# Fitting an antibody to a cold-shock protein

The surface this antibody covers is a patch of β-strands and adjoining loops on a cold-shock protein from Intrasporangiaceae. It mixes hydrophobic side chains, charged residues and exposed backbone.

Target sequence: MQATVFSHAPDGATVVVTDDGLRLSAEPSVFAASGLRFLRPGQRVSITVEGSAVTRVWIVGIGDGETIG

Starting antibody variable domains: VH: QVQLVQSGAEVKKPGASVKVSCKAFGYTFTDSVMHWVRQAPGQGLEWVGWIFPDSGLSRYAQKFQGRVTMTRDTSISTAYMELSRLRSDDTAVYYCARDSDSDYGSLDSWGQGTMVTVSS VL: DIQMTQSPSSVSASVGDRVTIACQASQYINNYLNWYQQRPGKAPQLLIYKASSLQSGVPSRFSGSGSGTDFTLTINSLQPEDFATYYCQQIQRDPFTFGGGTKLEIK

Here is the predicted structure of the unmutated complex.
Amino acid sequence: MQATVFSHAPDGATVVVTDDGLRLSAEPSVFAASGLRFLRPGQRVSITVEGSAVTRVWIVGIGDGETIG
Amino acid sequence: QVQLVQSGAEVKKPGASVKVSCKAFGYTFTDSVMHWVRQAPGQGLEWVGWIFPDSGLSRYAQKFQGRVTMTRDTSISTAYMELSRLRSDDTAVYYCARDSDSDYGSLDSWGQGTMVTVSS
Amino acid sequence: DIQMTQSPSSVSASVGDRVTIACQASQYINNYLNWYQQRPGKAPQLLIYKASSLQSGVPSRFSGSGSGTDFTLTINSLQPEDFATYYCQQIQRDPFTFGGGTKLEIK
């Protein structure tokens, strides 16, 4: 599903907001596995969710180690 | 030090529009989400919406959808909230508040507030 | 929308007292709850975020607890400057709703 990055901590902890306004959190390990270098508030991302936890985050069309920002 | 300085008080008639400004100091304006919150006299706080200053992307509480527009000018580090088709129950102090960049949803700095009075 | 119910709506207490303020969410909000203090005629100030984390510069006599739907703000050893109205806010889902407030009056 699509979401917008709301905050991104130095340790990689990331908060996203879904298009229907739901806050979801990604643990630092989820960001570390994404291959993204950093995220900024307002960036659009794709996510996979299990229950209330984000399990994967990526940007469509961005390869490993690439970021938008 | 983070500081948010808002525009002065406004007196409006029903049906008019108002645009409140919020100038940011002491941080990189585009790094933090800006929220707008209002408070009717003697009442509690009501969330209006937020804007990402970098992209201009915004979201509004549904009750304001279609009447509120949030914008910004990044060249002068200023956020704006415009509310149209004003009615008497829009009389409130309108605050801008900065979201924390370390933990989402924490409104860690607030403007001084702008009183908007709507009366016939 | 997630409704936030605060209780009591007002409380009178003496300097040195311990005061507790409750906040209840209409839906599960994890620990995504903030507490604010608002002194008369002033903007709100953040006290506590993520239910229990103390904002920088806030005295340690303030503490927050709870998760899920039931939350508490505690002020240990009430001081004269603590005369204010206190608001909780959920940030689980927009609109990011506030509680109705608790007015703390010093006897």

All structures and binding effects here come from computation rather than experiment. HC and LC mark the antibody's heavy and light chains, each numbered sequentially, and CDRs are its binding loops. Each design is compared with the current lead, initially the starting antibody.

## 1. What does LC Y32D + R93Y do?

Prediction: The modelled interface deteriorates. In the lead, LC Y32 in CDR-L1 lies against target R23 and hydrogen-bonds to S25, while LC R93 in CDR-L3 forms a salt bridge with target D20 and touches L22. The mutant cannot be placed reliably, and neither mutation can be blamed alone.

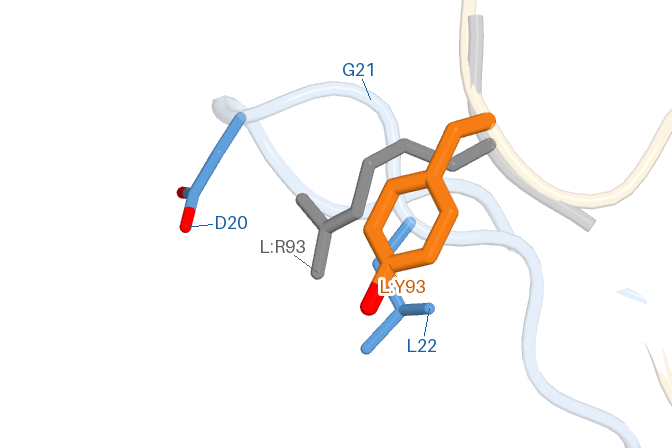
LC R93Y is shown with the old side chain in gray, the new one in orange and target D20, G21 and L22 in blue. Dashes in these pictures mark polar contacts in a single prediction; the description keeps to bonds found in a majority of the models.

## 2. How does HC V33L + H35V + D99M fare?

Prediction: The modelled interface holds about level. HC positions 33 (CDR-H1) and 99 (CDR-H3) still press on target F6, while HC 35 loses its faint contact. Against target R23, LC F96 gains packing and LC Y32 loses it. The surroundings of target F6 seem to tolerate other hydrophobic side chains without benefiting, so the lead stays.

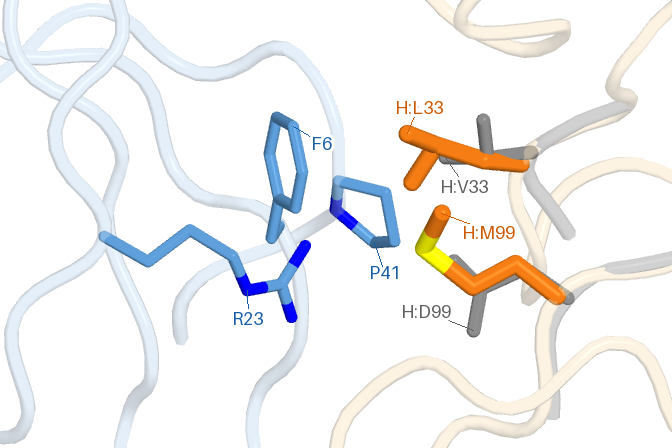
HC V33L and D99M appear with target F6, R23 and P41.

## 3. What about HC L57F + LC Y32D + LC I91R?

Prediction: This combination makes the modelled interface deteriorate. HC L57 in CDR-H2 originally rests on target T4, and both LC residues meet target R23, I91 only faintly. No dependable pose emerges. A new arginine beside target R23 could be repelled, but its effect is not isolated.

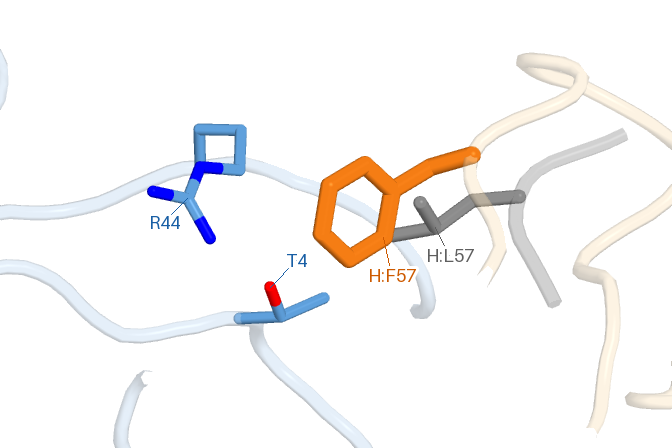
HC L57F is drawn with target T4 and R44.

## 4. What happens with LC D94E?

Prediction: The modelled interface improves. This CDR-L3 residue keeps its packing and backbone hydrogen bond with target G21. Elsewhere, HC R59 gains a bond to the target T18 backbone and packing on D19. The salt bridge from HC D31 to target R40 goes, as do LC Q92's packing on target L22 and LC R93's bond to the target D20 backbone.

Glutamate carries the same charge one carbon farther out, which may let the chains settle differently. This becomes the current lead.

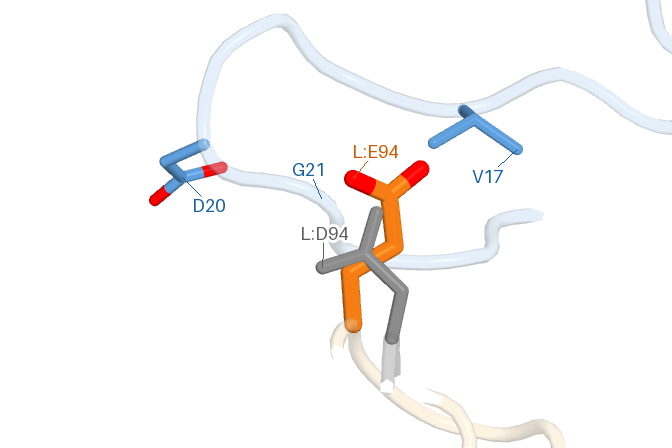
LC D94E appears with target V17, D20 and G21.

## 5. What follows from LC R93V?

Prediction: The modelled interface deteriorates sharply. Short, branched valine cannot reproduce arginine's salt bridge to target D20 and may reach L22 less easily. With no trustworthy pose for the mutant, that remains an inference.

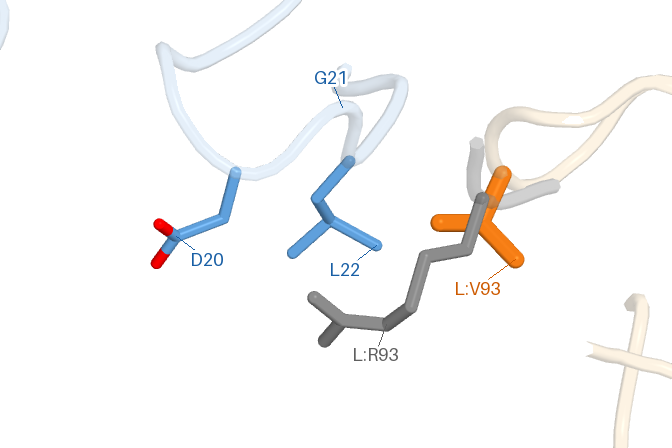
LC R93V is shown with target D20, G21 and L22.

## 6. How does LC R93N compare?

Prediction: Here the modelled interface deteriorates, though less than with valine. Asparagine stays against target L22 and hydrogen-bonds to its backbone, but the D20 salt bridge is gone. The new bond may compensate only in part.

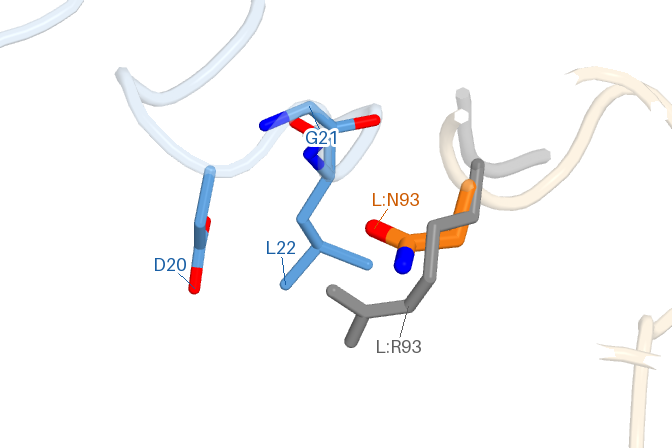
Target D20, G21 and L22 accompany LC R93N.

## 7. What does HC D31Y + HC D54T + LC R93Y do?

Prediction: There is a large deterioration in the modelled interface. In the lead, HC D31 only grazes target P41, but HC D54 pairs with target R40 and LC R93 with target D20. Removing two salt bridges together could explain why no convincing pose is found.

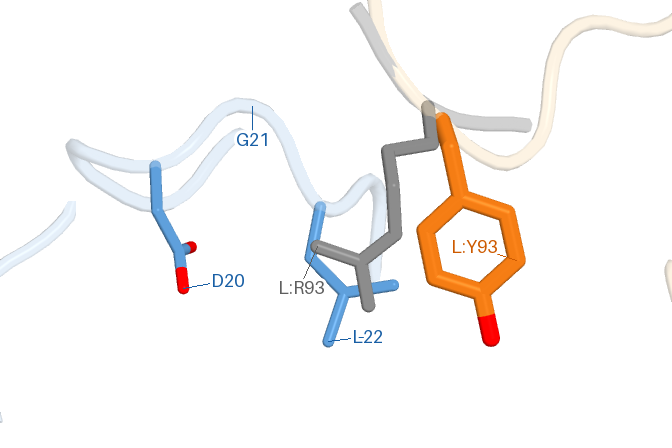
LC R93Y is drawn with target D20, G21 and L22.

## 8. How does LC Y32N + R93Y fare?

Prediction: The modelled interface deteriorates. LC N32 touches and hydrogen-bonds to target R23, but lacks tyrosine's bond to S25. LC Y93 keeps contact with target L22 without the D20 salt bridge. The retained packing apparently does not cover those polar losses.

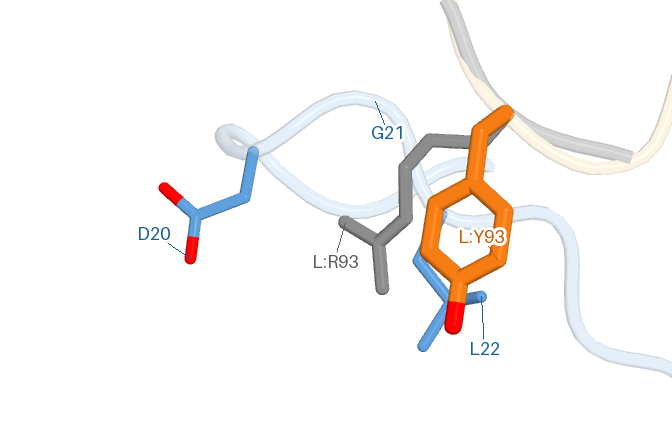
Target D20, G21 and L22 are shown around LC R93Y.

## 9. What about HC G105Q + LC E94G?

Prediction: The modelled interface deteriorates severely, leaving the pose uncertain. HC G105 in CDR-H3 sits at the edge of target R23, where glutamine might crowd. Glycine at LC 94 could still bond to the target G21 backbone, but it removes a side chain and may loosen the loop.

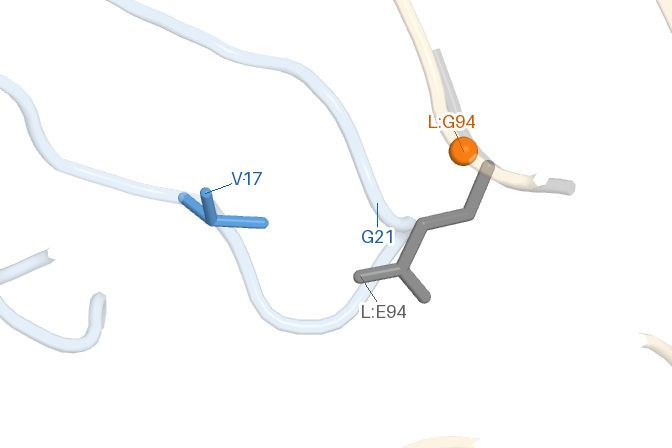
LC E94G appears with target V17 and G21.

## 10. What comes of HC F52H + LC Q92L + LC R93S?

Prediction: A steep deterioration of the modelled interface follows. HC F52 in CDR-H2 covers target T4, V5, F6, P41 and G42, a patch that may suit polar histidine less well. Leucine cannot make LC Q92's side-chain bond to the target R23 backbone, and serine gives up the D20 salt bridge. The pose is unreliable, and the three effects cannot be separated.

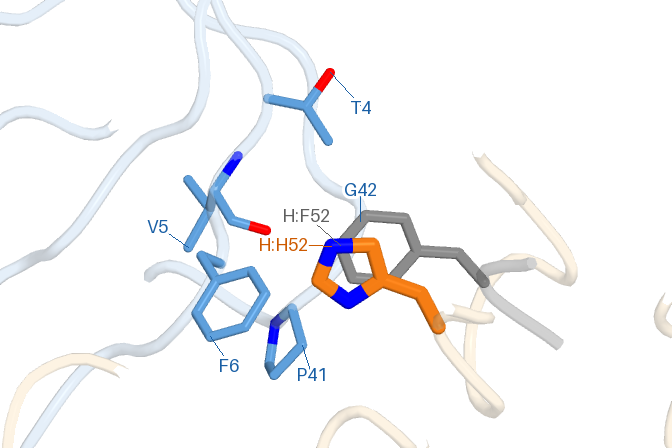
HC F52H is shown with target T4, V5, F6, P41 and G42.

## 11. What does LC I91L change?

Prediction: The modelled interface deteriorates. This CDR-L3 isoleucine only brushes target R23, yet its isomer yields no dependable pose. The contacts do not explain the result.

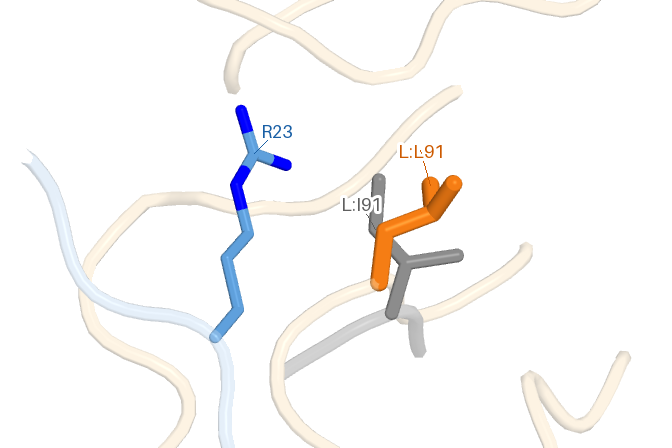
LC I91L is drawn with target R23.

## 12. How does HC Y104F + LC E94R fare?

Prediction: With this pair, the modelled interface deteriorates. HC Y104 in CDR-H3 leans on target R23 and bonds to it through its own backbone, which phenylalanine could also do. LC E94R reverses a charge beside target G21. The mutant's placement is unclear, and either that reversal or the missing hydroxyl could matter.

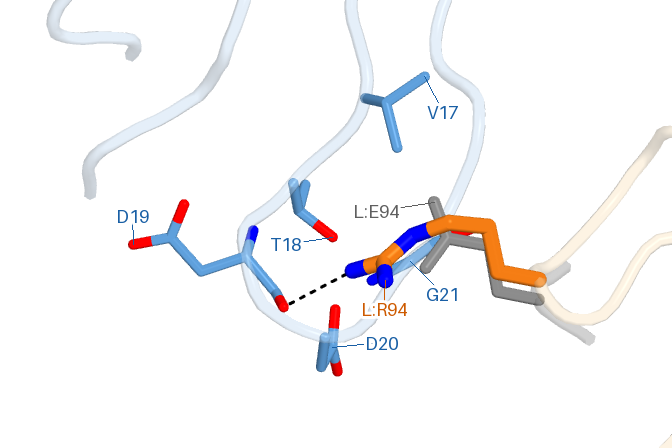
LC E94R appears with target V17, T18, D19, D20 and G21.

## 13. What happens with HC L57I + LC E94Q?

Prediction: The modelled interface deteriorates. HC 57 trades packing on target T4 for a glancing contact with G42. LC Q94 keeps its hold on target G21, but HC R59 loses the contacts with target T18 and D19 that arrived with LC D94E. Glutamate's charge may help position that arginine, although HC L57I could also disturb it.

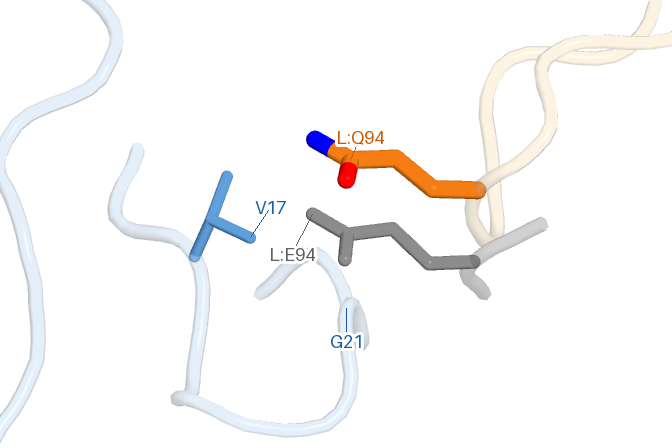
LC E94Q is shown with target V17 and G21.

## 14. What about HC S102Y + LC F96L?

Prediction: The modelled interface improves. In CDR-H3, tyrosine just reaches target S7, where serine made no lasting contact. LC 96 stops packing on target F6, HC L57 leaves target T4, and LC K50 comes near the like-charged target R23. These contacts do not account for the gain. Both mutations join LC D94E in the current lead.

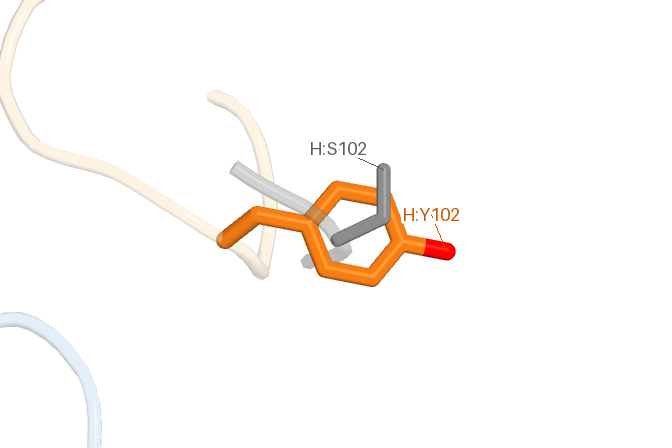
HC S102Y is shown with no target residue close enough to draw.

## 15. What does HC F52L + HC Y104I + LC R93L do?

Prediction: The modelled interface deteriorates greatly, with no reliable pose. Both HC rings rest on target F6 in the lead, and HC Y104 also covers target V17 and R23. Smaller aliphatic side chains may fill those spaces poorly, though the salt bridge to target D20 is removed too.

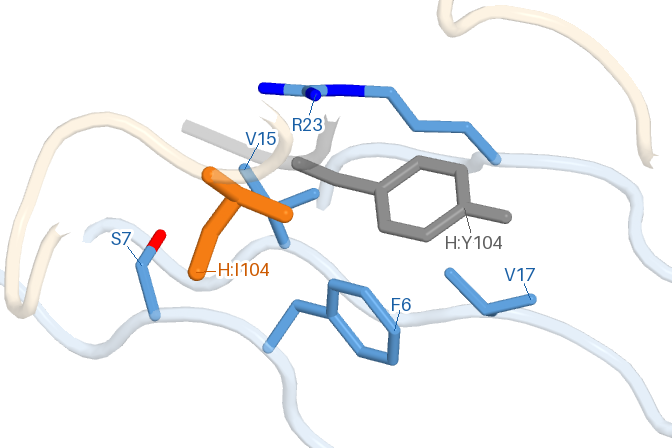
HC Y104I appears with target F6, S7, V15, V17 and R23.

## 16. How does HC D101G + HC Y102R + LC R93S fare?

Prediction: The modelled interface improves. HC 101 and 102, previously just skimming target S7, now both hydrogen-bond to it through their backbones, perhaps because glycine lets CDR-H3 bend closer. LC Y32 gains a bond to target R23 as HC Y104 loses one.

LC S93 gives up the salt bridge to target D20 and only grazes G21 and L22, so that bridge appears dispensable in this setting. All three mutations are kept.

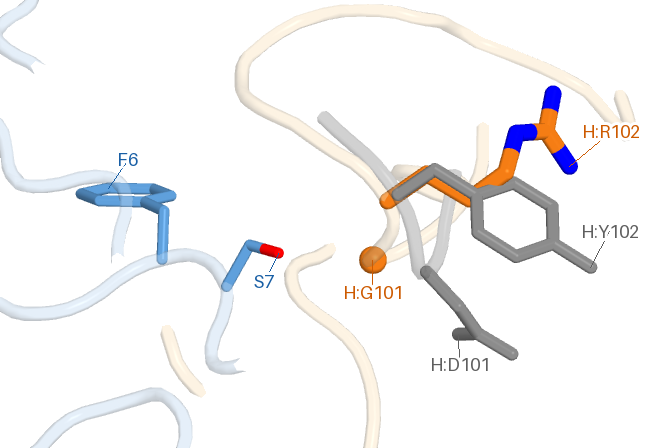
HC Y102R and D101G are drawn with target F6 and S7.

## The resulting antibody

Design 16 is the best overall, carrying HC D101G + S102R and LC R93S + D94E + F96L. Its modelled interface improves greatly on the start and is predicted with confidence.

Final sequence: VH: QVQLVQSGAEVKKPGASVKVSCKAFGYTFTDSVMHWVRQAPGQGLEWVGWIFPDSGLSRYAQKFQGRVTMTRDTSISTAYMELSRLRSDDTAVYYCARDSGRDYGSLDSWGQGTMVTVSS VL: DIQMTQSPSSVSASVGDRVTIACQASQYINNYLNWYQQRPGKAPQLLIYKASSLQSGVPSRFSGSGSGTDFTLTINSLQPEDFATYYCQQIQSEPLTFGGGTKLEIK

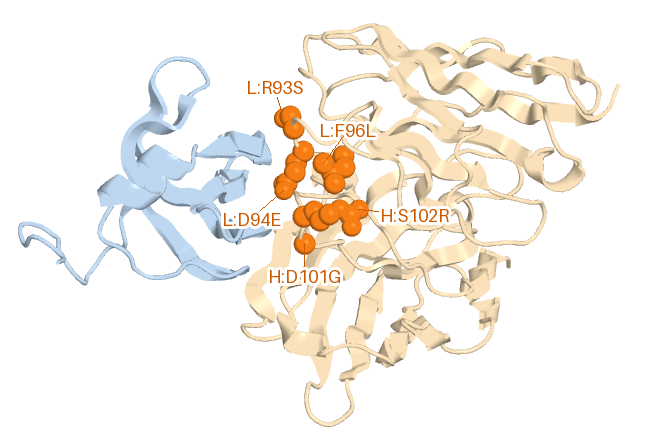
The whole complex shows the target in pale blue and the antibody in pale orange, with side chains changed from the start as orange spheres.

## What this target wants

The predictions favor a hydrophobic, largely aromatic cover for target F6, supplied by HC V33, W50, F52 and Y104. Around it they favor complementary charges, with HC D54 facing target R40 and HC D103 facing target R23, which LC Y32 also holds.

Backbone bonds carry much of the rest. LC Q92 pairs with target R23, LC E94 with target G21, and HC G101 and R102 with target S7, while HC R59 reaches the target T18 backbone. Glutamate at LC 94 is the only gain traced to a single mutation.

The predictions argue against leucine at LC 91 and against valine or asparagine alone at LC 93, where serine appears in an improvement only alongside the CDR-H3 changes. Designs replacing HC F52, HC Y104, LC Y32 or LC E94 also fare worse, though always with other mutations present, so keeping those rings and that acid is the cautious choice.